# Fitting a nanobody to an acidic, partly oily patch on a HicB-like antitoxin

A surface that mixes carboxylates with hydrocarbon poses a chemical problem. Covering the oily groups is favorable, but stripping water from the neighboring charges is costly unless they find new partners. This site, on a HicB-like antitoxin of a toxin-antitoxin system, spreads such a mixture across strands, a helix and adjoining loops.

Target sequence: MDIISFPVLISKEGKWFVACCPMLDIATQGRTEEEVKENMADLIEEYMQDQNTEKPDWESILSTSVTMTSIPVNIRGVYRGTKTSPSITT

Starting nanobody: QVKLQESGGGLVQPGGSLRLSCASSVPLFRFIAMGWYRQAPGKQRELVAGIRLADITNYADSVKGRFTISRDDAKNTVFLQMNSLTTEDTAVYYCNAAPAHKSSSDDYWGQGTQVTVSS

All structures and binding effects here came from a model, so experiments might disagree. Residues are numbered sequentially along each chain, without an antibody numbering scheme.

Initially, the binder's CDR1 loop met the target's helix through Phe29 and Arg30. CDR2 lay against the strands through Leu53, Ala54 and Asp55, while CDR3 contributed Ala100 and His101. At each step, a script mutated the working design, meaning the best binder so far, and the result was compared with it.

## Step 1: L53I and S103L

L53I with S103L was predicted to be unfavorable for binding. The binder's Leu53 had packed against the target's Ala27, Thr28 and Gln29, while its Ser103 only grazed the surface. The mutant had no reliable pose. Isoleucine branches closer to the backbone and may have fitted the strand poorly, but neither mutation could be blamed alone. Both were dropped.

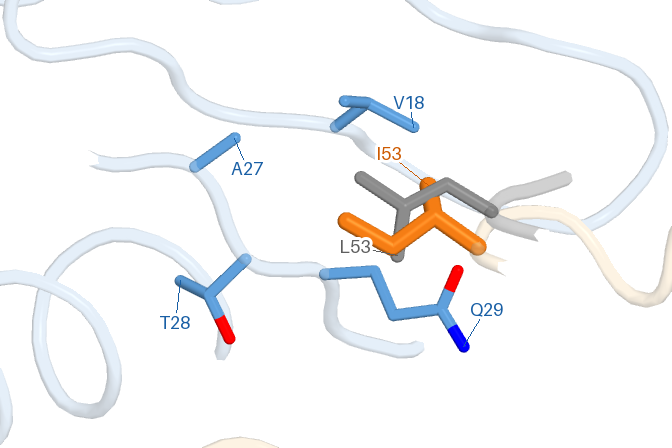
L53I near the target's Val18, Ala27, Thr28 and Gln29, with the old side chain gray, the new one orange and target residues blue. Each close-up shows one of several predicted models, with close polar atoms joined by dashes; the text counts only contacts that most of the models share.

## Step 2: F29Y and I32R

There was reason to expect that F29Y with I32R made binding stronger. In CDR1, Tyr29 kept phenylalanine's backbone hydrogen bond to the target's Thr28 and its packing on Asn39 and Leu43, and added a hydrogen bond to Asp42. The binder's Ile32 had scarcely reached the target, whereas Arg32 formed a salt bridge and a hydrogen bond with the side chain and backbone, respectively, of the target's Asp25. The binder's Lys102 also gained contact with Asp25.

Both mutations gave a carboxylate a partner, a plausible source of the gain. Both entered the working design.

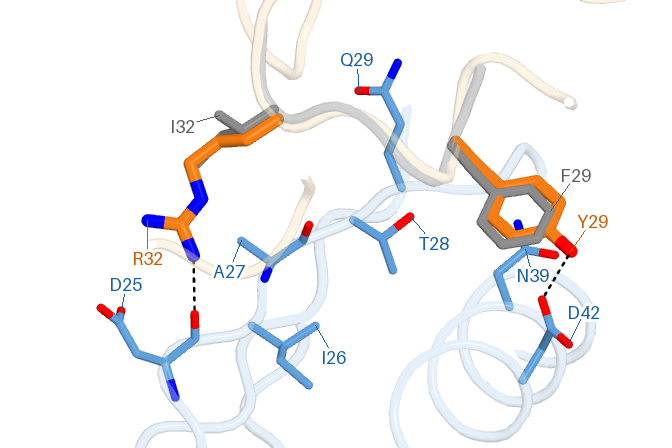
F29Y and I32R beside the target's Asp25, Thr28, Asn39 and Asp42.

## Step 3: R32T and S103N

The R32T and S103N mutations compromised predicted affinity. Threonine was too short to replace arginine's bonds to the target's Asp25, and the binder's Asn103 merely brushed the target's Thr53. The binder's Arg30 also lost its salt bridge to the target's Glu46. Lost charge pairing was a likely cause, and the pair was discarded.

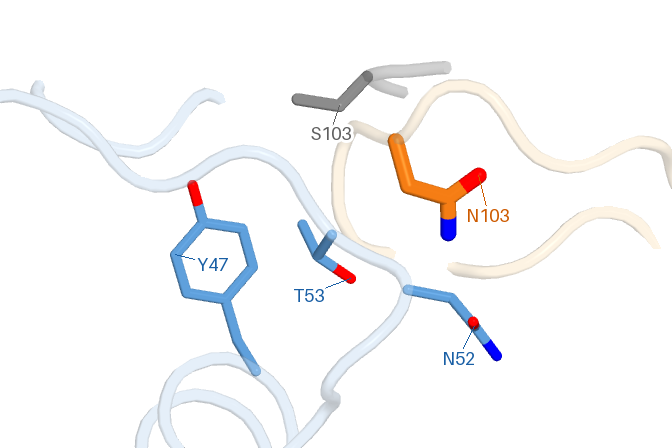
S103N near the target's Tyr47, Asn52 and Thr53.

## Step 4: R30H and S103L

R30H with S103L had essentially no modelled effect on binding. The binder's His30 still packed on the target's Leu43 but lacked arginine's salt bridges to Asp42 and Glu46. In CDR3, Leu103 gained packing on the target's Tyr47. The changes may have offset each other, or the bridges may have contributed little. Neither mutation was kept.

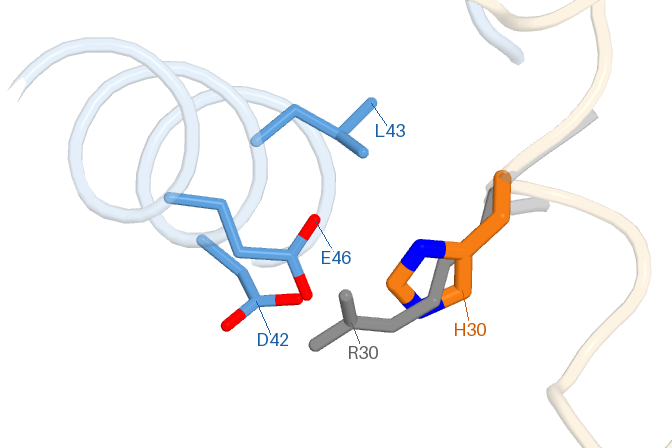
R30H facing the target's Asp42, Leu43 and Glu46.

## Step 5: H101R and K102P

H101R with K102P was expected to make binding neither stronger nor weaker. Like histidine, the binder's Arg101 packed on the target's Ile26 and Tyr47, and it added a hydrogen bond to the Leu24 backbone. Proline, which has no amide hydrogen, lost the backbone bond that the binder's Lys102 had made with the target's Asp25. One bond apparently replaced another, and the working design stood.

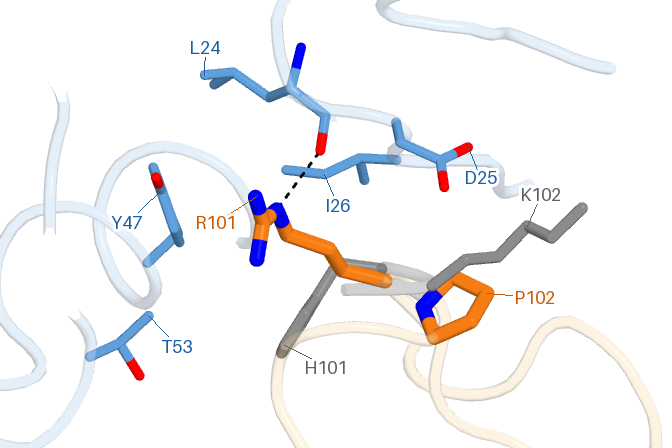
H101R and K102P near the target's Leu24, Asp25, Ile26 and Tyr47.

## Step 6: L53Y

The L53Y mutation severely compromised predicted affinity. Leucine in CDR2 had nestled against the target's Val18, Ala27, Thr28 and Gln29, but with tyrosine the model could not place the binder confidently. A long, rigid ring probably did not fit there, so leucine stayed.

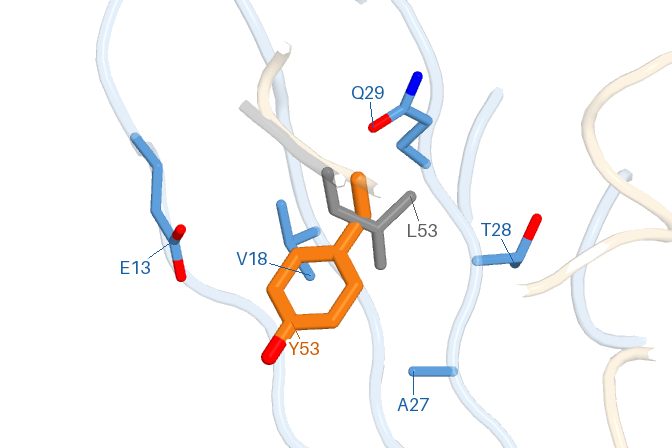
L53Y beside the target's Val18, Ala27, Thr28 and Gln29.

## Step 7: R30K and A98V

R30K with A98V was favorable for computed binding. The binder's Lys30 reproduced arginine's salt bridges to the target's Asp42 and Glu46 and its packing on Leu43. Neither alanine nor valine at CDR3 position 98 touched the target steadily. The contacts therefore did not explain the gain, but both mutations were carried forward.

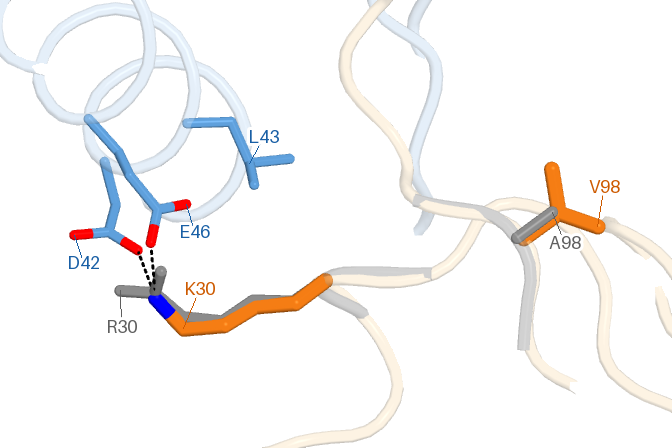
R30K facing the target's Asp42, Leu43 and Glu46.

## Step 8: S103D

There was reason to expect that S103D made binding weaker. The binder's serine had only skimmed the target's Thr53, whereas aspartate brought a negative charge close to the target's Asp25. Repulsion was the natural inference, and serine was retained.

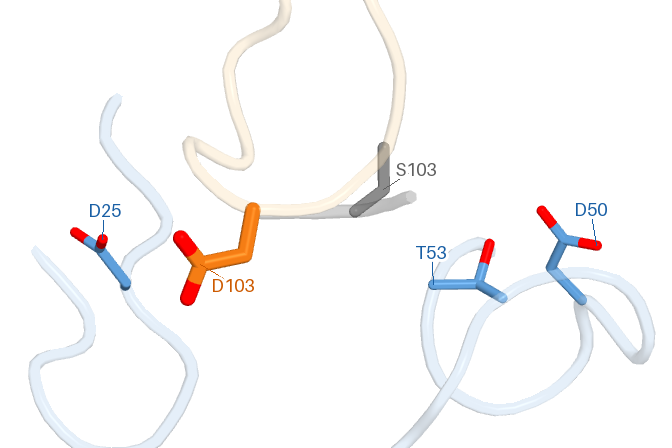
S103D near the target's Asp25, Asp50 and Thr53.

## Step 9: Y29F and H101R

The Y29F and H101R mutations spared predicted affinity. The binder's Phe29 packed on the target's Asp42 without hydrogen bonding to it. Its Arg101 kept contact with the target's Ile26 and Tyr47, gave up histidine's contacts with Leu43 and Glu46, and bonded to the Leu24 backbone. Unless arginine compensated, the tyrosine hydroxyl mattered little here. The working design was unchanged.

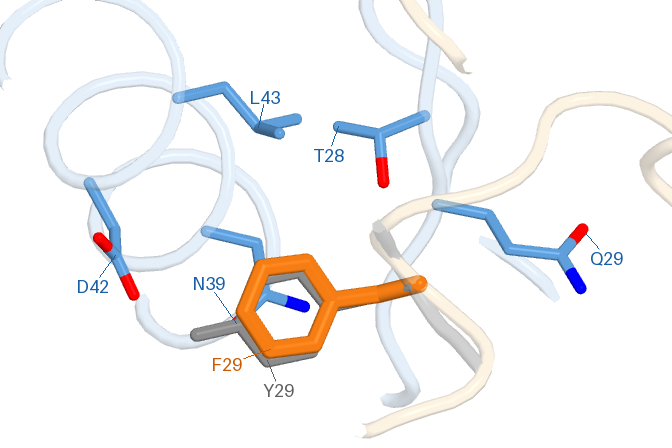
Y29F beside the target's Thr28, Asn39, Asp42 and Leu43.

## Step 10: Y29L and A54L

Y29L with A54L was highly unfavorable for modelled binding. The binder's Tyr29 had lain against the target's helix, while its Ala54 packed on the target's Glu13 and made a backbone hydrogen bond to Gln29. No dependable pose emerged for the mutant. Losing the ring, crowding the strands, or both could have been responsible, and neither mutation was kept.

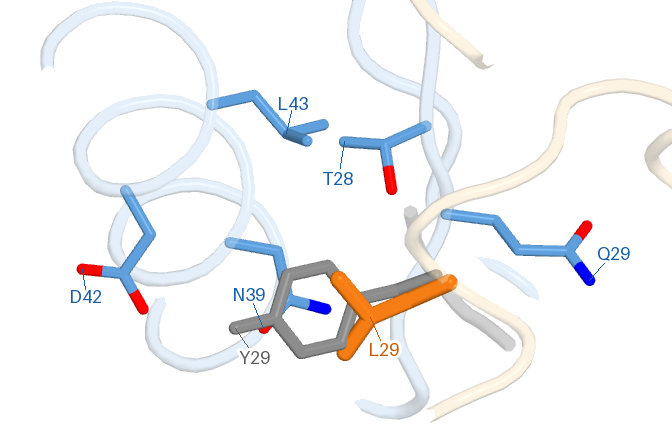
Y29L beside the target's Thr28, Asn39, Asp42 and Leu43.

## Step 11: H101Y

H101Y was expected to make binding stronger. Tyrosine preserved histidine's packing on the target's Ile26, Leu43, Glu46 and Tyr47 and extended it to Thr53. In place of a bond to the Leu43 backbone, it hydrogen bonded to Glu46 and Asp50. Nearby, the binder's Ser104 gained a hydrogen bond to the target's Asn52, although its Lys102 let go of Asp25.

Tyrosine seemed to answer both demands of this patch, covering hydrocarbon while partnering carboxylates. It joined the working design.

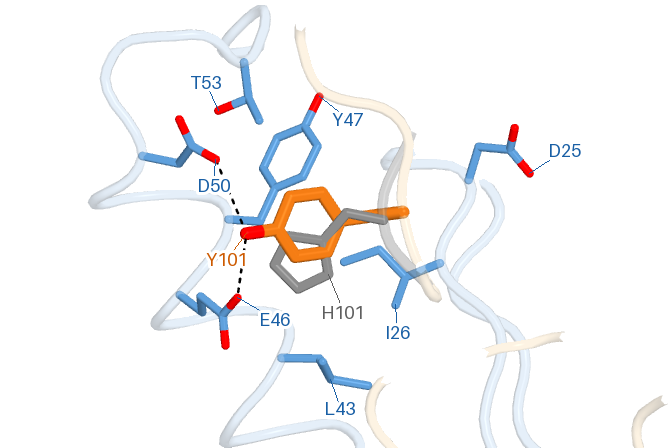
H101Y among the target's Ile26, Leu43, Glu46, Tyr47, Asp50 and Thr53.

## Step 12: Y101W

The Y101W mutation compromised computed affinity. Tryptophan kept most of the packing but hydrogen bonded to the target's Thr53 instead of Glu46 and Asp50. The bond from the binder's Ser104 to the target's Asn52 also disappeared. A larger ring apparently could not replace a well-placed hydroxyl, so tyrosine stayed.

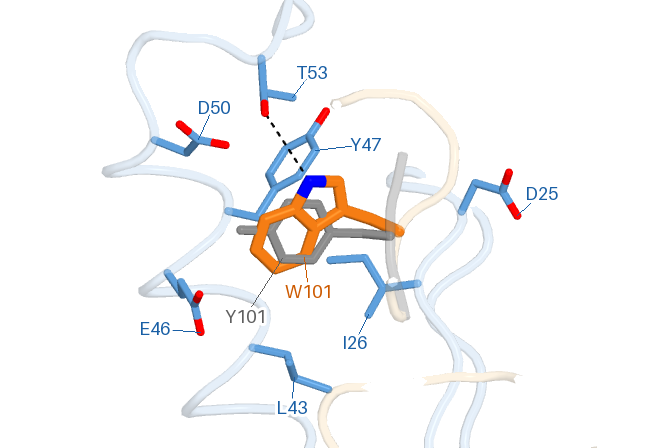
Y101W among the target's Ile26, Glu46, Tyr47, Asp50 and Thr53.

## Step 13: Y29G and Y101R

Y29G with Y101R was predicted to be strongly unfavorable. It removed both binder tyrosines that packed on the target's Leu43 and bonded to its acidic residues, and no trustworthy pose remained. Arginine at binder position 101 had been tolerated in place of histidine, which cast suspicion on glycine, although losing Tyr101 probably contributed. Both mutations were dropped.

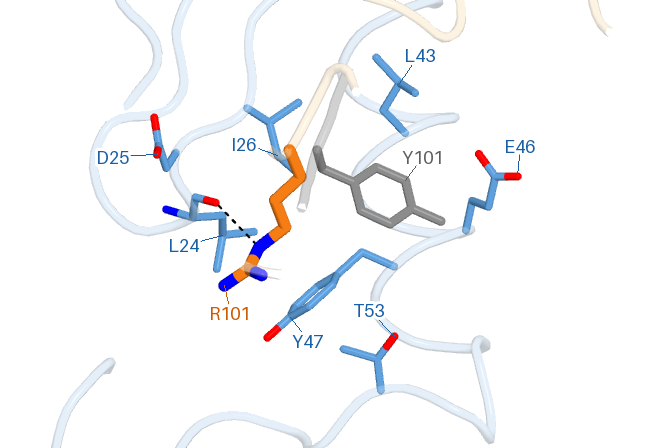
Y101R near the target's Leu24, Ile26, Leu43, Glu46 and Tyr47.

## Step 14: R32W and L53F

There was reason to expect that R32W with L53F made binding much weaker. The binder's Trp32 lost arginine's bonds to the target's Asp25 and only brushed Ala27. Its Phe53 touched the target's Val18 and Gln29 but, unlike leucine, missed Ala27 and Thr28. Both losses echoed earlier steps, though their shares could not be separated. The pair was discarded.

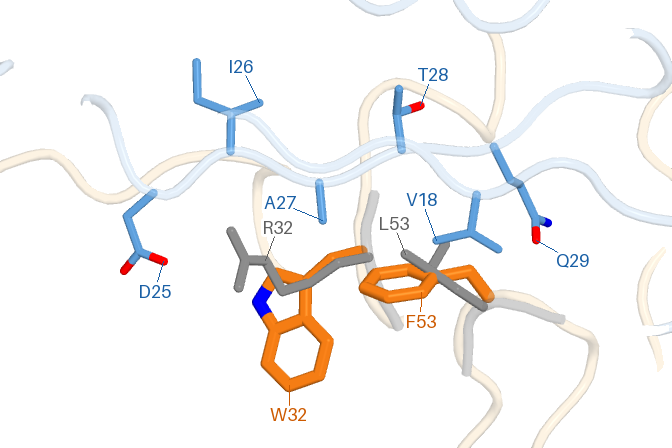
R32W and L53F near the target's Val18, Asp25, Ala27, Thr28 and Gln29.

## Step 15: A100M

The A100M mutation sharply compromised predicted affinity. In CDR3, alanine had packed on the target's Leu43 and made a backbone-to-backbone hydrogen bond with Ala27. Methionine packed on Ile26 and Ala27 instead, and that bond vanished, as did the salt bridge from the binder's Arg32 to the target's Asp25. The extra bulk probably wedged the surfaces apart, so alanine was retained.

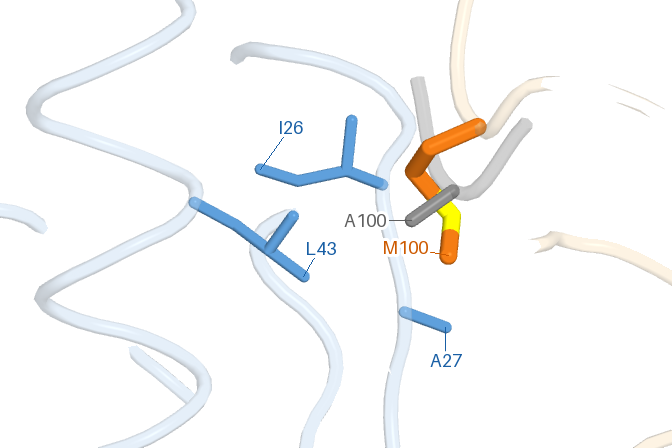
A100M against the target's Ile26, Ala27 and Leu43.

## Step 16: Y101S and S103H

Y101S with S103H was unfavorable for modelled binding. Of tyrosine's contacts, the binder's Ser101 kept only the target's Ile26. The binder's Ser103 had by now been hydrogen bonding to the target's Asp50, and histidine traded that for packing on Tyr47. The pose shifted, plausibly because CDR3 had lost its anchoring ring. Neither mutation was kept.

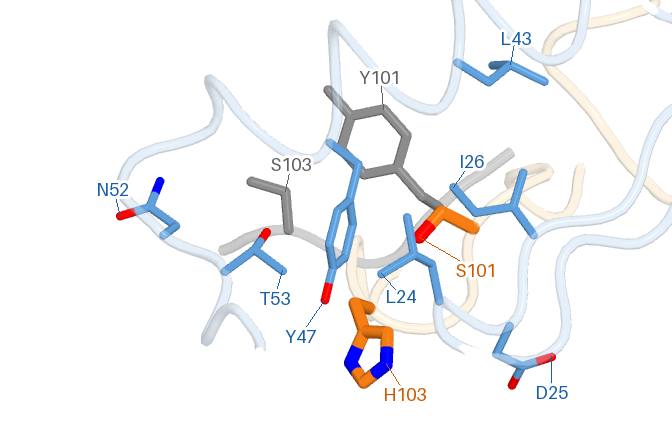
Y101S and S103H near the target's Ile26, Leu43, Tyr47, Asn52 and Thr53.

## Step 17: Y29F and D55G

Y29F with D55G was expected to make binding weaker. Phenylalanine kept its packing but lost the hydrogen bond to the target's Asp42. In CDR2, glycine gave up aspartate's salt bridge to the target's Lys15 and its hydrogen bond and packing with Trp16. Since Y29F had been tolerated in step 9, D55G was the likelier cause. Both were dropped.

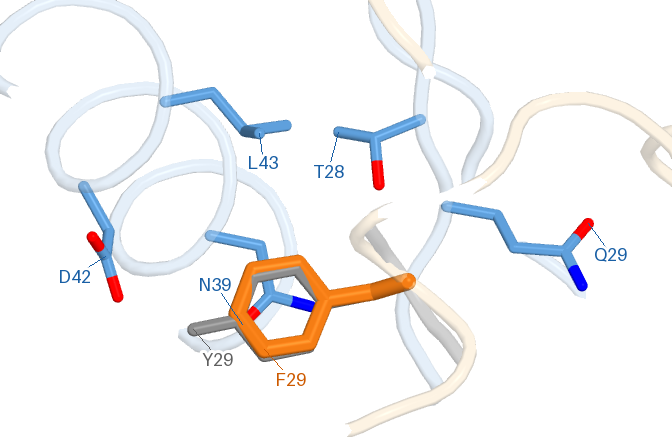
Y29F against the target's Thr28, Asn39, Asp42 and Leu43.

## Step 18: Y29F and S103D

The Y29F and S103D mutations compromised computed affinity. Phenylalanine again lacked the bond to the target's Asp42. The binder's Asp103 packed on the target's Asn52 but replaced serine's hydrogen bond to Asp50 with a close approach of like charges. This agreed with step 8, where S103D alone was unfavorable. The working design stood.

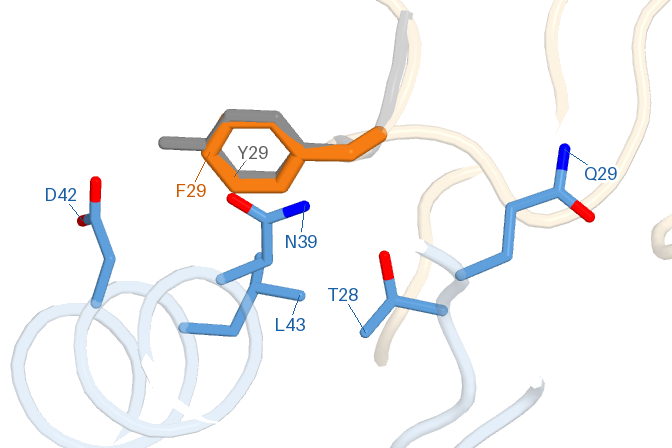
Y29F near the target's Thr28, Asn39, Asp42 and Leu43.

## What this target wants from a binder

The best design, reached in step 11, carried F29Y, R30K, I32R, A98V and H101Y. It had a confidently modelled interface and was predicted to bind far better than the starting nanobody.

Final nanobody: QVKLQESGGGLVQPGGSLRLSCASSVPLYKFRAMGWYRQAPGKQRELVAGIRLADITNYADSVKGRFTISRDDAKNTVFLQMNSLTTEDTAVYYCNAVPAYKSSSDDYWGQGTQVTVSS

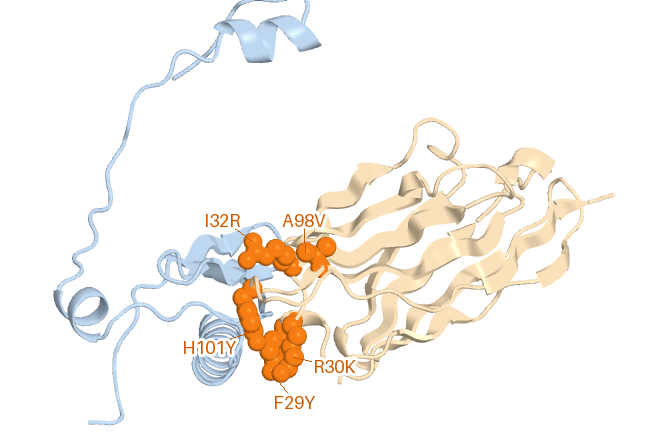
The final complex, with the target pale blue, the binder pale orange and side chains that differ from the start shown as orange spheres.

The predictions favored two aromatic anchors on the target's helix. Binder position 101 did best with tyrosine, whose ring covered the target's Ile26, Leu43 and Tyr47 while it bonded to Glu46 and Asp50. Position 29 appeared to need a ring, with less evidence that its hydroxyl mattered.

Around these anchors, the favored charges complemented the target: the binder's Arg32 faced Asp25, its Lys30 faced Asp42 and Glu46, and its Asp55 faced Lys15. Support for these came from paired mutations, and was least clear for position 30.

Against the strands, the predictions favored a close fit, with leucine at binder position 53 and alanine at 100. They argued against aromatic rings at 53, added bulk at 100, and a negative charge at 103, where a small, neutral serine could bond to the target's Asp50.